# Recognition of an archaeal P-II protein by a minibinder

The target is an archaeal nitrogen regulatory protein P-II, from a family of signalling proteins that control nitrogen metabolism.

Target sequence: MKKIEAIIRETKFQEVKTKLTKLGIRGLTAYEVRGRGEQVGLLREGGNTDDYMSDDLVPKMKLEIVCIEEEVNKITSSIVANAYTGNSGDGKIFIYDVKDVIKISTGKNASQT

Starting binder, 63 residues: QNIVIDLDDPEFRKRMKELIDKLAKKAKDEEEFKEIKEAVFLLFIQGEFDEAEALVKGYIKNQ

Co-folded model of the target and the binder:
Amino acid sequence: MKKIEAIIRETKFQEVKTKLTKLGIRGLTAYEVRGRGEQVGLLREGGNTDDYMSDDLVPKMKLEIVCIEEEVNKITSSIVANAYTGNSGDGKIFIYDVKDVIKISTGKNASQT
Amino acid sequence: QNIVIDLDDPEFRKRMKELIDKLAKKAKDEEEFKEIKEAVFLLFIQGEFDEAEALVKGYIKNQ
């Protein structure tokens, strides 16, 4: 089992969500976060260029998906393709190992198949 | 094992932008562009950069 965590532009969320729905991805959790990435305008320097240094966090969407390993490449490529602008601040995807998943309604884990 | 796909990595951005811009110039319509773009990104995230370049070159040659 893998967990996909994606941090994407808020403005790209609907397009990514629509694509993931078409792929049949049901276990999508999404929420707004605030982040500061390697965006243009985060400059540290003396003079007037320090006025471009924003220490403000900007709104982003965080997506969380738990899936089987065989789904990872399709899900991540779909997220990237639909979140991509080519500009700094497009975001990142983190992929984690998930040791187990327990369904609360049944108490069964992924190994009980 | 944690894996990071960083869209702001300079090498990734440069290679991806080169291919996507070429593709955008030659694509017949928006849906064709989206389909091929997703195939390119699938190859990229797997580290198959030569295959991604070949896919785009093959598409351009057939236009």

The site on the target comprises a strand (Lys92 to Asp97), a helix (Val72 to Asn82) and the loop between them, with Lys19 nearby. The binder pairs a short strand with the target's strand and lays two helices over the rest. All structures and effects described here come from computation, and real binding may differ.

Each variant carries one mutation in the template, the best binder so far.

## 1. Lys17 to Val

Lys17, in the binder's first helix, only grazes target Tyr84. The mutation to Val is predicted to leave affinity about unchanged. Valine meets target Gly86, and binder Asp8 reaches target Glu38, with no evident benefit. The starting design remains the template.

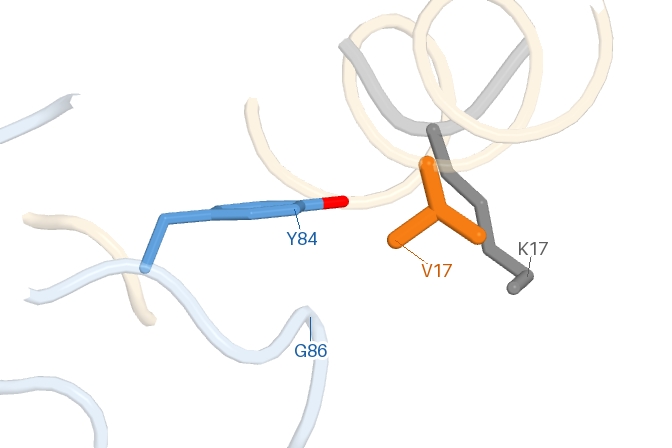
Binder Lys17 (gray) to Val (orange), with target Tyr84 and Gly86 in blue. These views use one predicted model apiece and draw its polar contacts as dashes; only those that persist from model to model count as bonds in the text.

## 2. Leu42 to Val

Leu42, in the binder's second helix, rests on target Asn73 and Ser77. Modelled binding after the change to Val is weaker. Valine keeps only Ser77, and binder Ile45 and Gln46 also lose target Asn73. The shorter side chain probably loosens this end of the helix pairing, despite new contacts farther along.

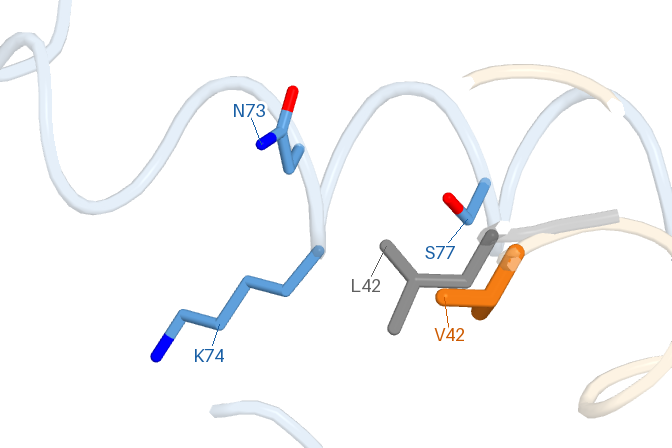
Leu42 to Val, with target Asn73, Lys74 and Ser77.

## 3. Asn2 to Tyr

Asn2 precedes the binder's strand and lies against target Tyr96. For this binder, Tyr is expected to be roughly binding-neutral. The ring spans target Phe94 and Tyr96, but extra aromatic contact so near the chain end appears to add little.

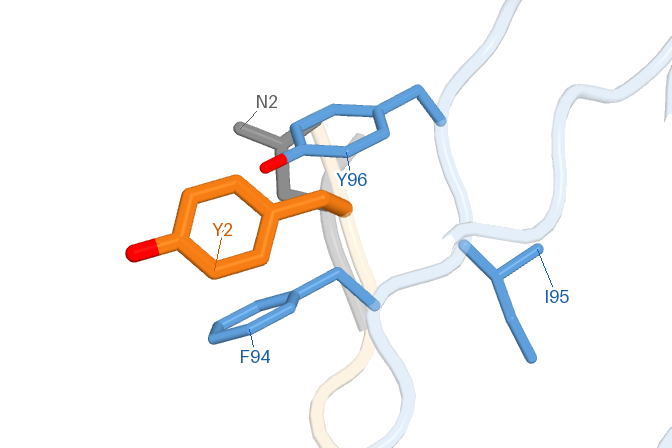
Asn2 to Tyr, with target Phe94, Ile95 and Tyr96.

## 4. Val4 to Ala

Val4, in the binder's strand, contacts target Phe94. With Ala, predicted binding holds. The remaining methyl group still reaches Phe94, which suggests that valine's extra bulk is dispensable.

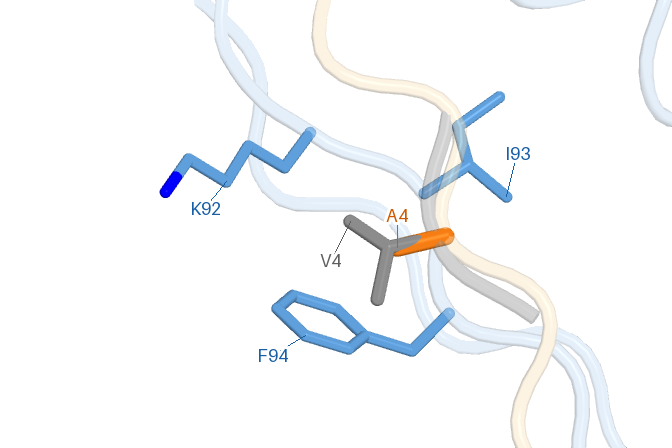
Val4 to Ala, beside target Lys92, Ile93 and Phe94.

## 5. Gln46 to Glu

Gln46, in the binder's second helix, leans on target Asn73. Calculations indicate that Glu is essentially neutral toward complex formation. Glutamate hardly reaches Asn73, so the original contact is probably a minor one.

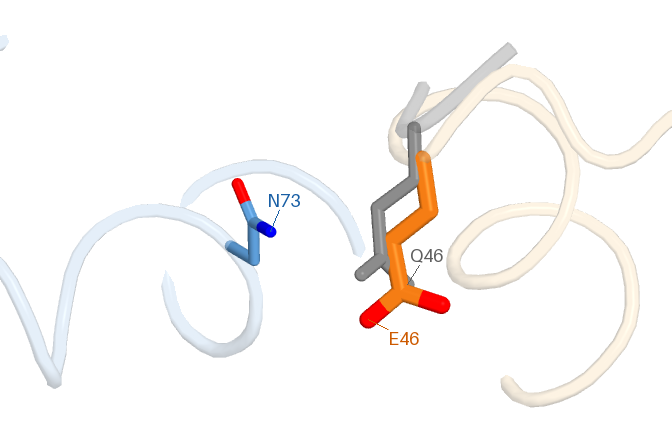
Gln46 to Glu, near target Asn73.

## 6. Ile45 to Arg

Binder Ile45 sits among Asn73, Thr76 and Ser77 of the target helix. The mutation to Arg compromises predicted affinity. The arginine cannot be placed reliably, so its contacts are unknown. A long, charged chain plausibly fits poorly where a compact hydrocarbon lay between helices.

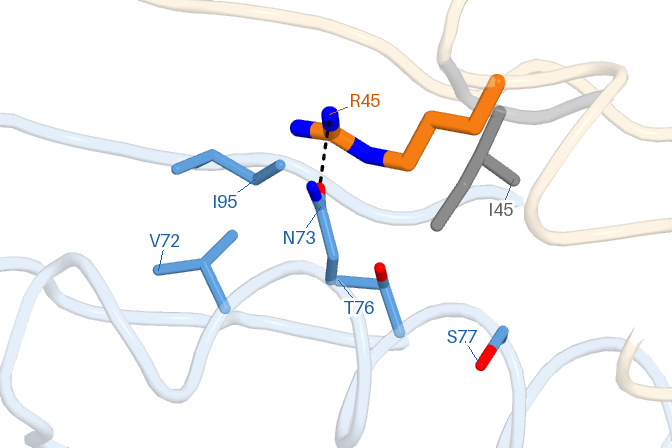
Ile45 to Arg, with target Val72, Asn73, Thr76, Ser77 and Ile95.

## 7. Asn2 to Glu

Binder Asn2, which contacts target Tyr96, now becomes Glu. Computed binding is about the same. Glutamate touches target Phe94 and Tyr96 and hydrogen-bonds to the latter. As with tyrosine, the added contacts bring no clear gain, perhaps because water competes at this edge.

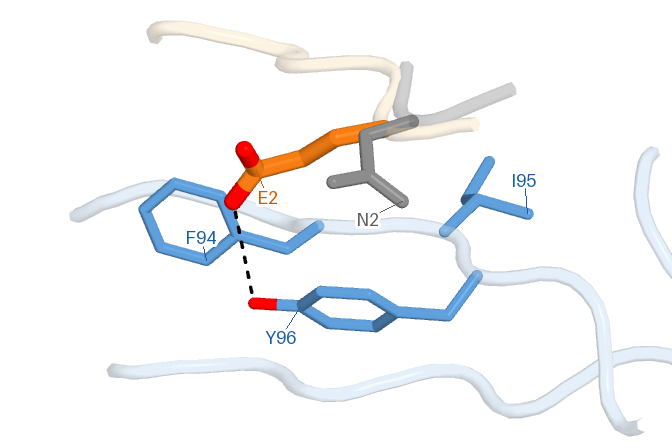
Asn2 to Glu, with target Phe94, Ile95 and Tyr96.

## 8. Ile20 to Thr

Ile20, in the binder's first helix, presses against target Tyr84. In the model, replacing it with Thr hinders binding. Threonine only brushes the tyrosine, and although binder Phe12 now contacts that residue, this apparently does not replace the lost hydrophobic cover.

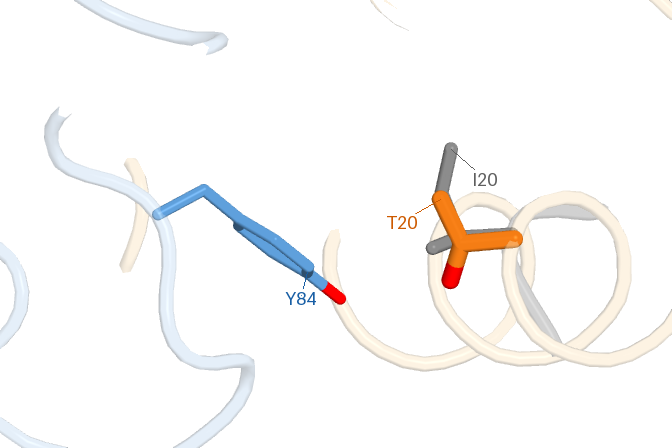
Ile20 to Thr, beside target Tyr84.

## 9. Phe41 to Gln

Phe41, in the binder's second helix, covers target Val80, Ala81 and Tyr84. With Gln, predicted binding worsens sharply. The glutamine's placement is too uncertain to assign contacts, but burying an amide against this largely nonpolar patch would probably cost hydrogen bonds to water without replacing them.

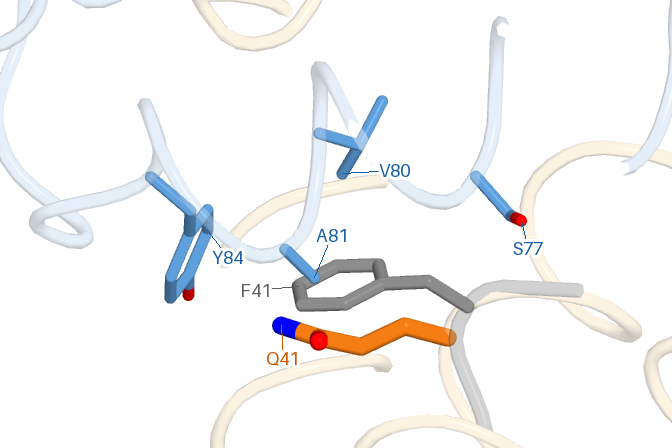
Phe41 to Gln, with target Ser77, Val80, Ala81 and Tyr84.

## 10. Glu32 to Gln

Glu32, in the binder's second helix, has no lasting contact with the target. The calculations find Gln about neutral toward complex formation. Glutamine finds no steady partner either, consistent with a position outside the interface. The template is still the starting design.

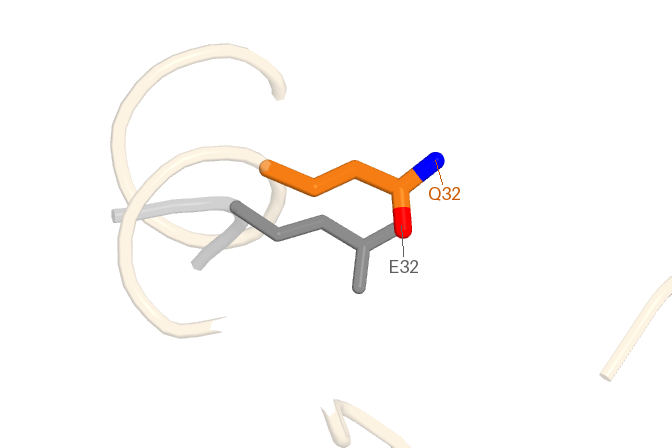
Glu32 to Gln, with no target residue close enough to draw.

## 11. Phe41 to Ala

Here binder Phe41 loses the ring that lies on target Val80, Ala81 and Tyr84. The mutation to Ala greatly boosts predicted affinity. Alanine nestles against target Ser77, Val80 and Ala81, while binder Met16 gains target Val80 and binder Gln46 leaves target Asn73.

The ring may have crowded the interface. A methyl group would relieve that crowding while staying nonpolar, unlike glutamine. This variant becomes the template.

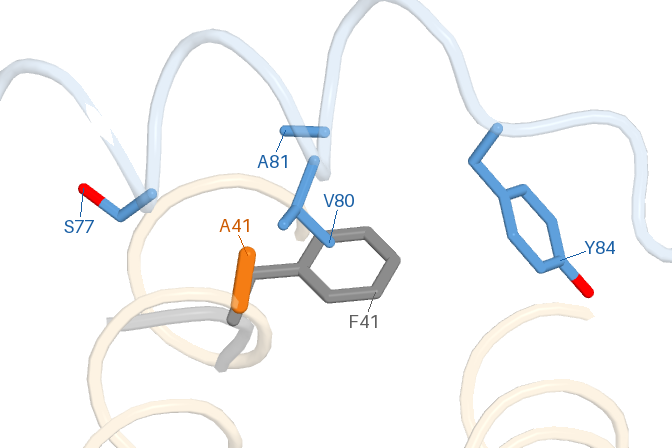
Phe41 to Ala, with target Ser77, Val80, Ala81 and Tyr84.

## 12. Phe12 to Val

Phe12, in the binder's first helix, makes only glancing contact with target Val80. Modelled binding after the change to Val is much weaker. Valine has no stable target contact, and binder Leu7 loses its packing against target Gly91, though small gains appear elsewhere. Direct contacts hardly explain so large an effect; the ring may brace the binder from within.

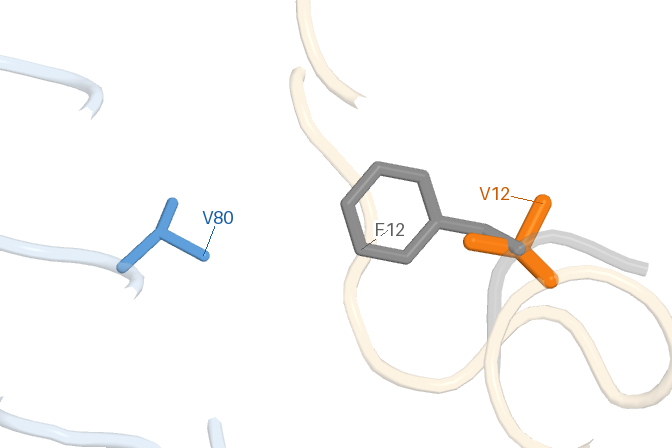
Phe12 to Val, near target Val80.

## 13. Arg13 to Leu

Arg13, in the binder's first helix, lies along target loop residues Gly86 and Ser88. For this binder, Leu is predicted to hinder binding. Leucine retains Gly86 but loses Ser88. This polar loop, with its accessible backbone, probably suits a long, flexible hydrogen-bond donor better than a branched hydrocarbon.

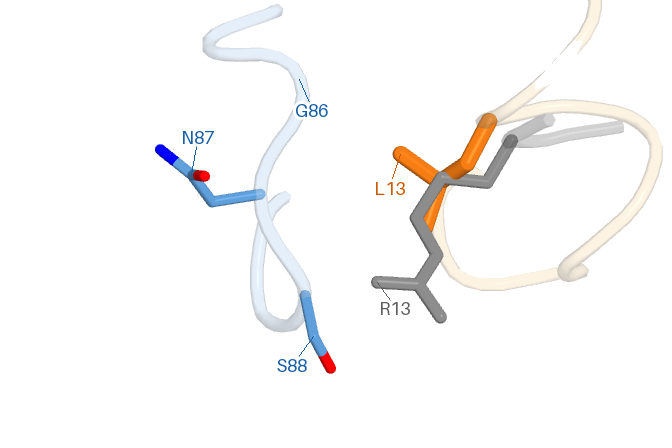
Arg13 to Leu, with target Gly86, Asn87 and Ser88.

## 14. Leu7 to Tyr

Leu7, just past the binder's strand, fits against target Val80, Asp90 and Gly91, and shares a backbone hydrogen bond with Gly91. With Tyr, computed binding worsens greatly. Tyrosine adds contacts with target Lys92 and Ile93 and bonds to the Asp90 backbone, but the Gly91 bond is gone. The larger ring likely pushes the two main chains out of alignment.

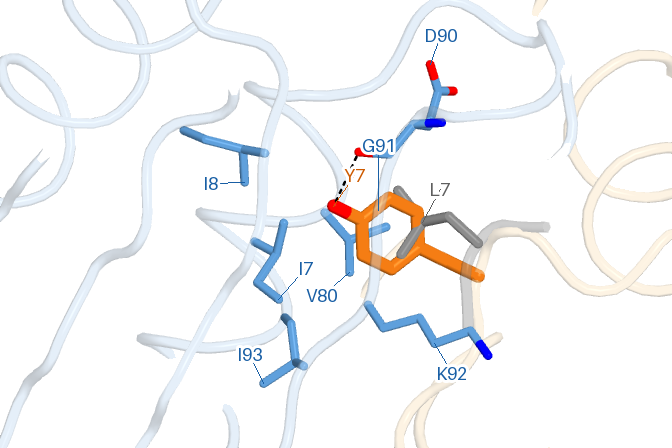
Leu7 to Tyr, with target residues including Val80, Asp90, Gly91, Lys92 and Ile93.

## 15. Ile3 to Tyr

Ile3, in the binder's strand, touches target Ile95 and pairs with its backbone. Calculations indicate that Tyr favors complex formation. Tyrosine keeps both interactions. Binder Asn2 and Asp8 gain hydrogen bonds to the backbones of target Asp97 and Gly91, respectively, and binder Ile5 reaches target Ile95, while Asp8 leaves target Ser88.

The benefit may therefore come from better seating of the whole strand. Tyr3 joins Ala41 in the template.

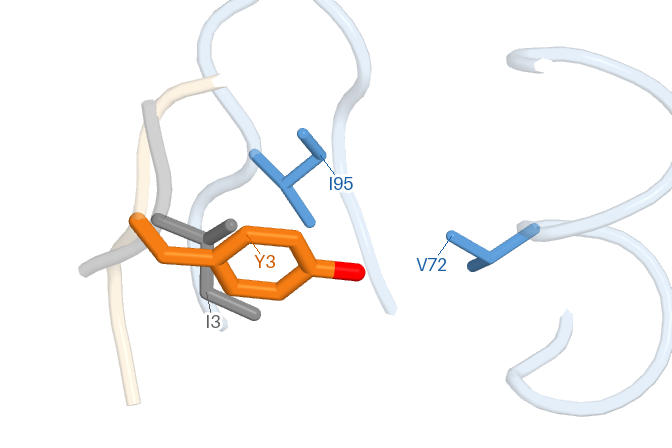
Ile3 to Tyr, with target Val72 and Ile95.

## 16. Ile5 to Tyr

Ile5, also in the binder's strand, contacts target Thr76 and Ile95 and pairs with the backbone of target Ile93. The mutation to Tyr severely compromises predicted affinity. Tyrosine preserves these interactions and also rests on Ile93, but binder Asp8 loses its bond to target Gly91. The contacts explain little; the ring may be too large for the space between the target's strand and helix.

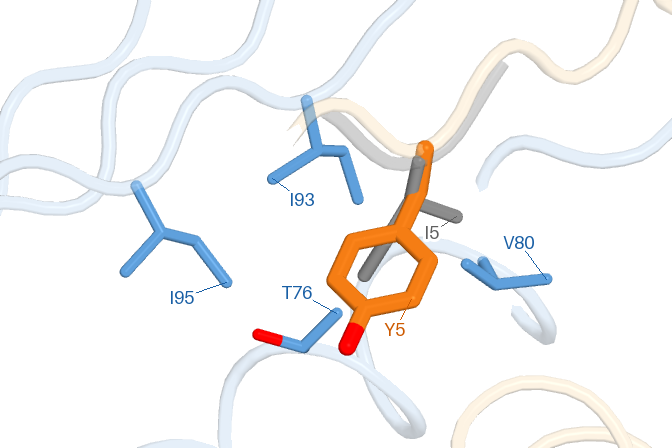
Ile5 to Tyr, with target Thr76, Val80, Ile93 and Ile95.

## 17. Arg13 to Phe

In the current template, binder Arg13 runs along target Gly86, Asn87 and Ser88. Binding after the change to Phe is expected to be far weaker. The ring misses Ser88, and binder Asp8 picks up that serine while losing packing with target Gly89 and hydrogen bonds to the target backbone at Asp90 and Gly91. As with leucine, a nonpolar residue seems ill suited to this loop, and here it may also unsettle a neighboring polar network.

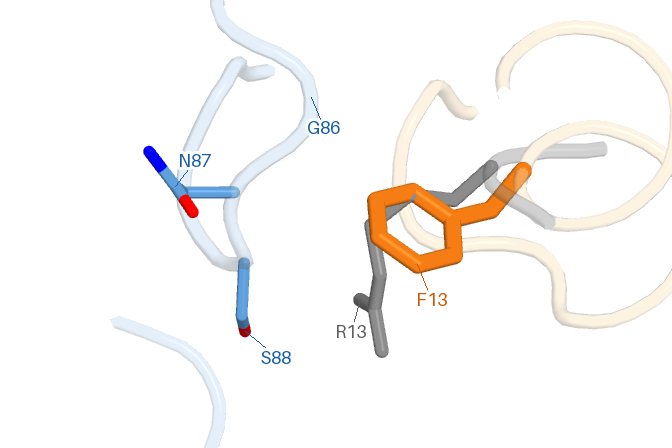
Arg13 to Phe, with target Gly86, Asn87 and Ser88.

## 18. Lys37 to Leu

Lys37, in the binder's second helix, contacts target Ala81 and Tyr84 and hydrogen-bonds to the Ala81 backbone. In the model, Leu hinders binding. Leucine keeps only the Ala81 packing, and binder Arg13 and Met16 lose target Gly86 and Val80, respectively. A new salt bridge from binder Lys34 to target Glu15 does not compensate. Lysine's amine probably caps a carbonyl near the end of the target helix, which leucine cannot do.

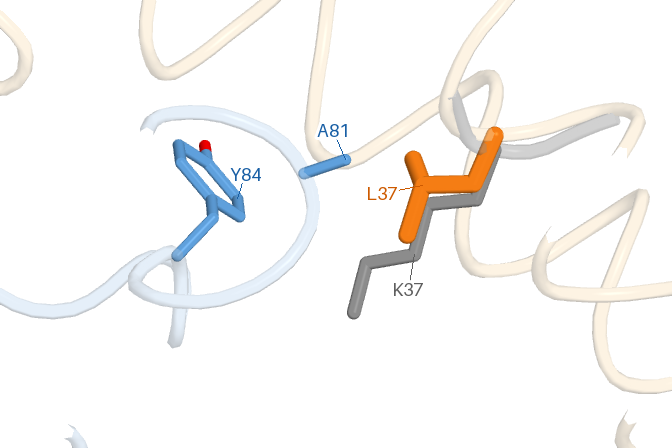
Lys37 to Leu, with target Ala81 and Tyr84.

## 19. Lys37 to Phe

Binder Lys37, bonded to target Ala81 and lying against target Tyr84, now becomes Phe. Predicted binding worsens. The ring touches both residues but offers no hydrogen bond. Binder Lys34 takes over the Ala81 bond and pairs with target Glu15, yet binder Met16, Ile20 and Ala41 lose target Val80, Tyr84 and Ala81, respectively. Both replacements suggest that lysine supplies its bond without disturbing the surrounding packing.

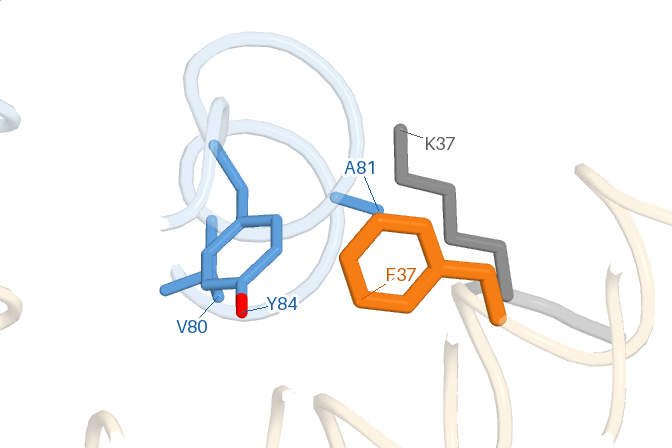
Lys37 to Phe, with target Val80, Ala81 and Tyr84.

## The resulting design and what the target prefers

The best design carries Phe41 to Ala and Ile3 to Tyr. It is predicted to bind far better than the starting binder, and its interface is modelled with confidence.

Final sequence: QNYVIDLDDPEFRKRMKELIDKLAKKAKDEEEFKEIKEAVALLFIQGEFDEAEALVKGYIKNQ

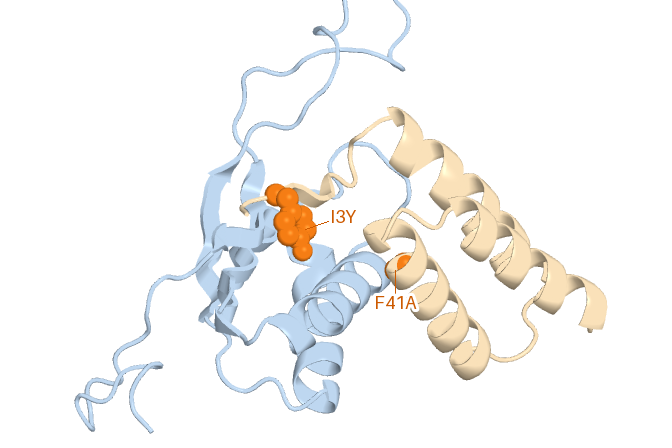
The final complex, with the target pale blue, the binder pale orange, and the binder's Tyr3 and Ala41 side chains as orange spheres.

The predictions favor a binder whose backbone pairs with the target from Gly91 to Asp97. Along this stretch, binder position 3 benefits from tyrosine, whereas positions 5 and 7 do much better with the aliphatic Ile and Leu. Binder positions 2 and 4, like 32 and 46, tolerate the substitutions tried.

Against the target helix and Tyr84, the predictions favor nonpolar binder side chains of matched size: a small Ala at 41, Ile at 20 and 45, and Leu at 42, with Phe12 probably supporting them from within. The target's loop and helix end appear to prefer the binder's long, basic Arg13 and Lys37. Binder Asp6 and Glu38 form salt bridges with target Lys92 and Lys19, and binder Asp8 bonds to the loop backbone, though no variant tests these acids.

In the binder, the predictions argue against bulky rings at 5, 7 and 41, polar side chains at 20, 41 and 45, shortening at 12 and 42, and hydrophobic replacements at 13 and 37.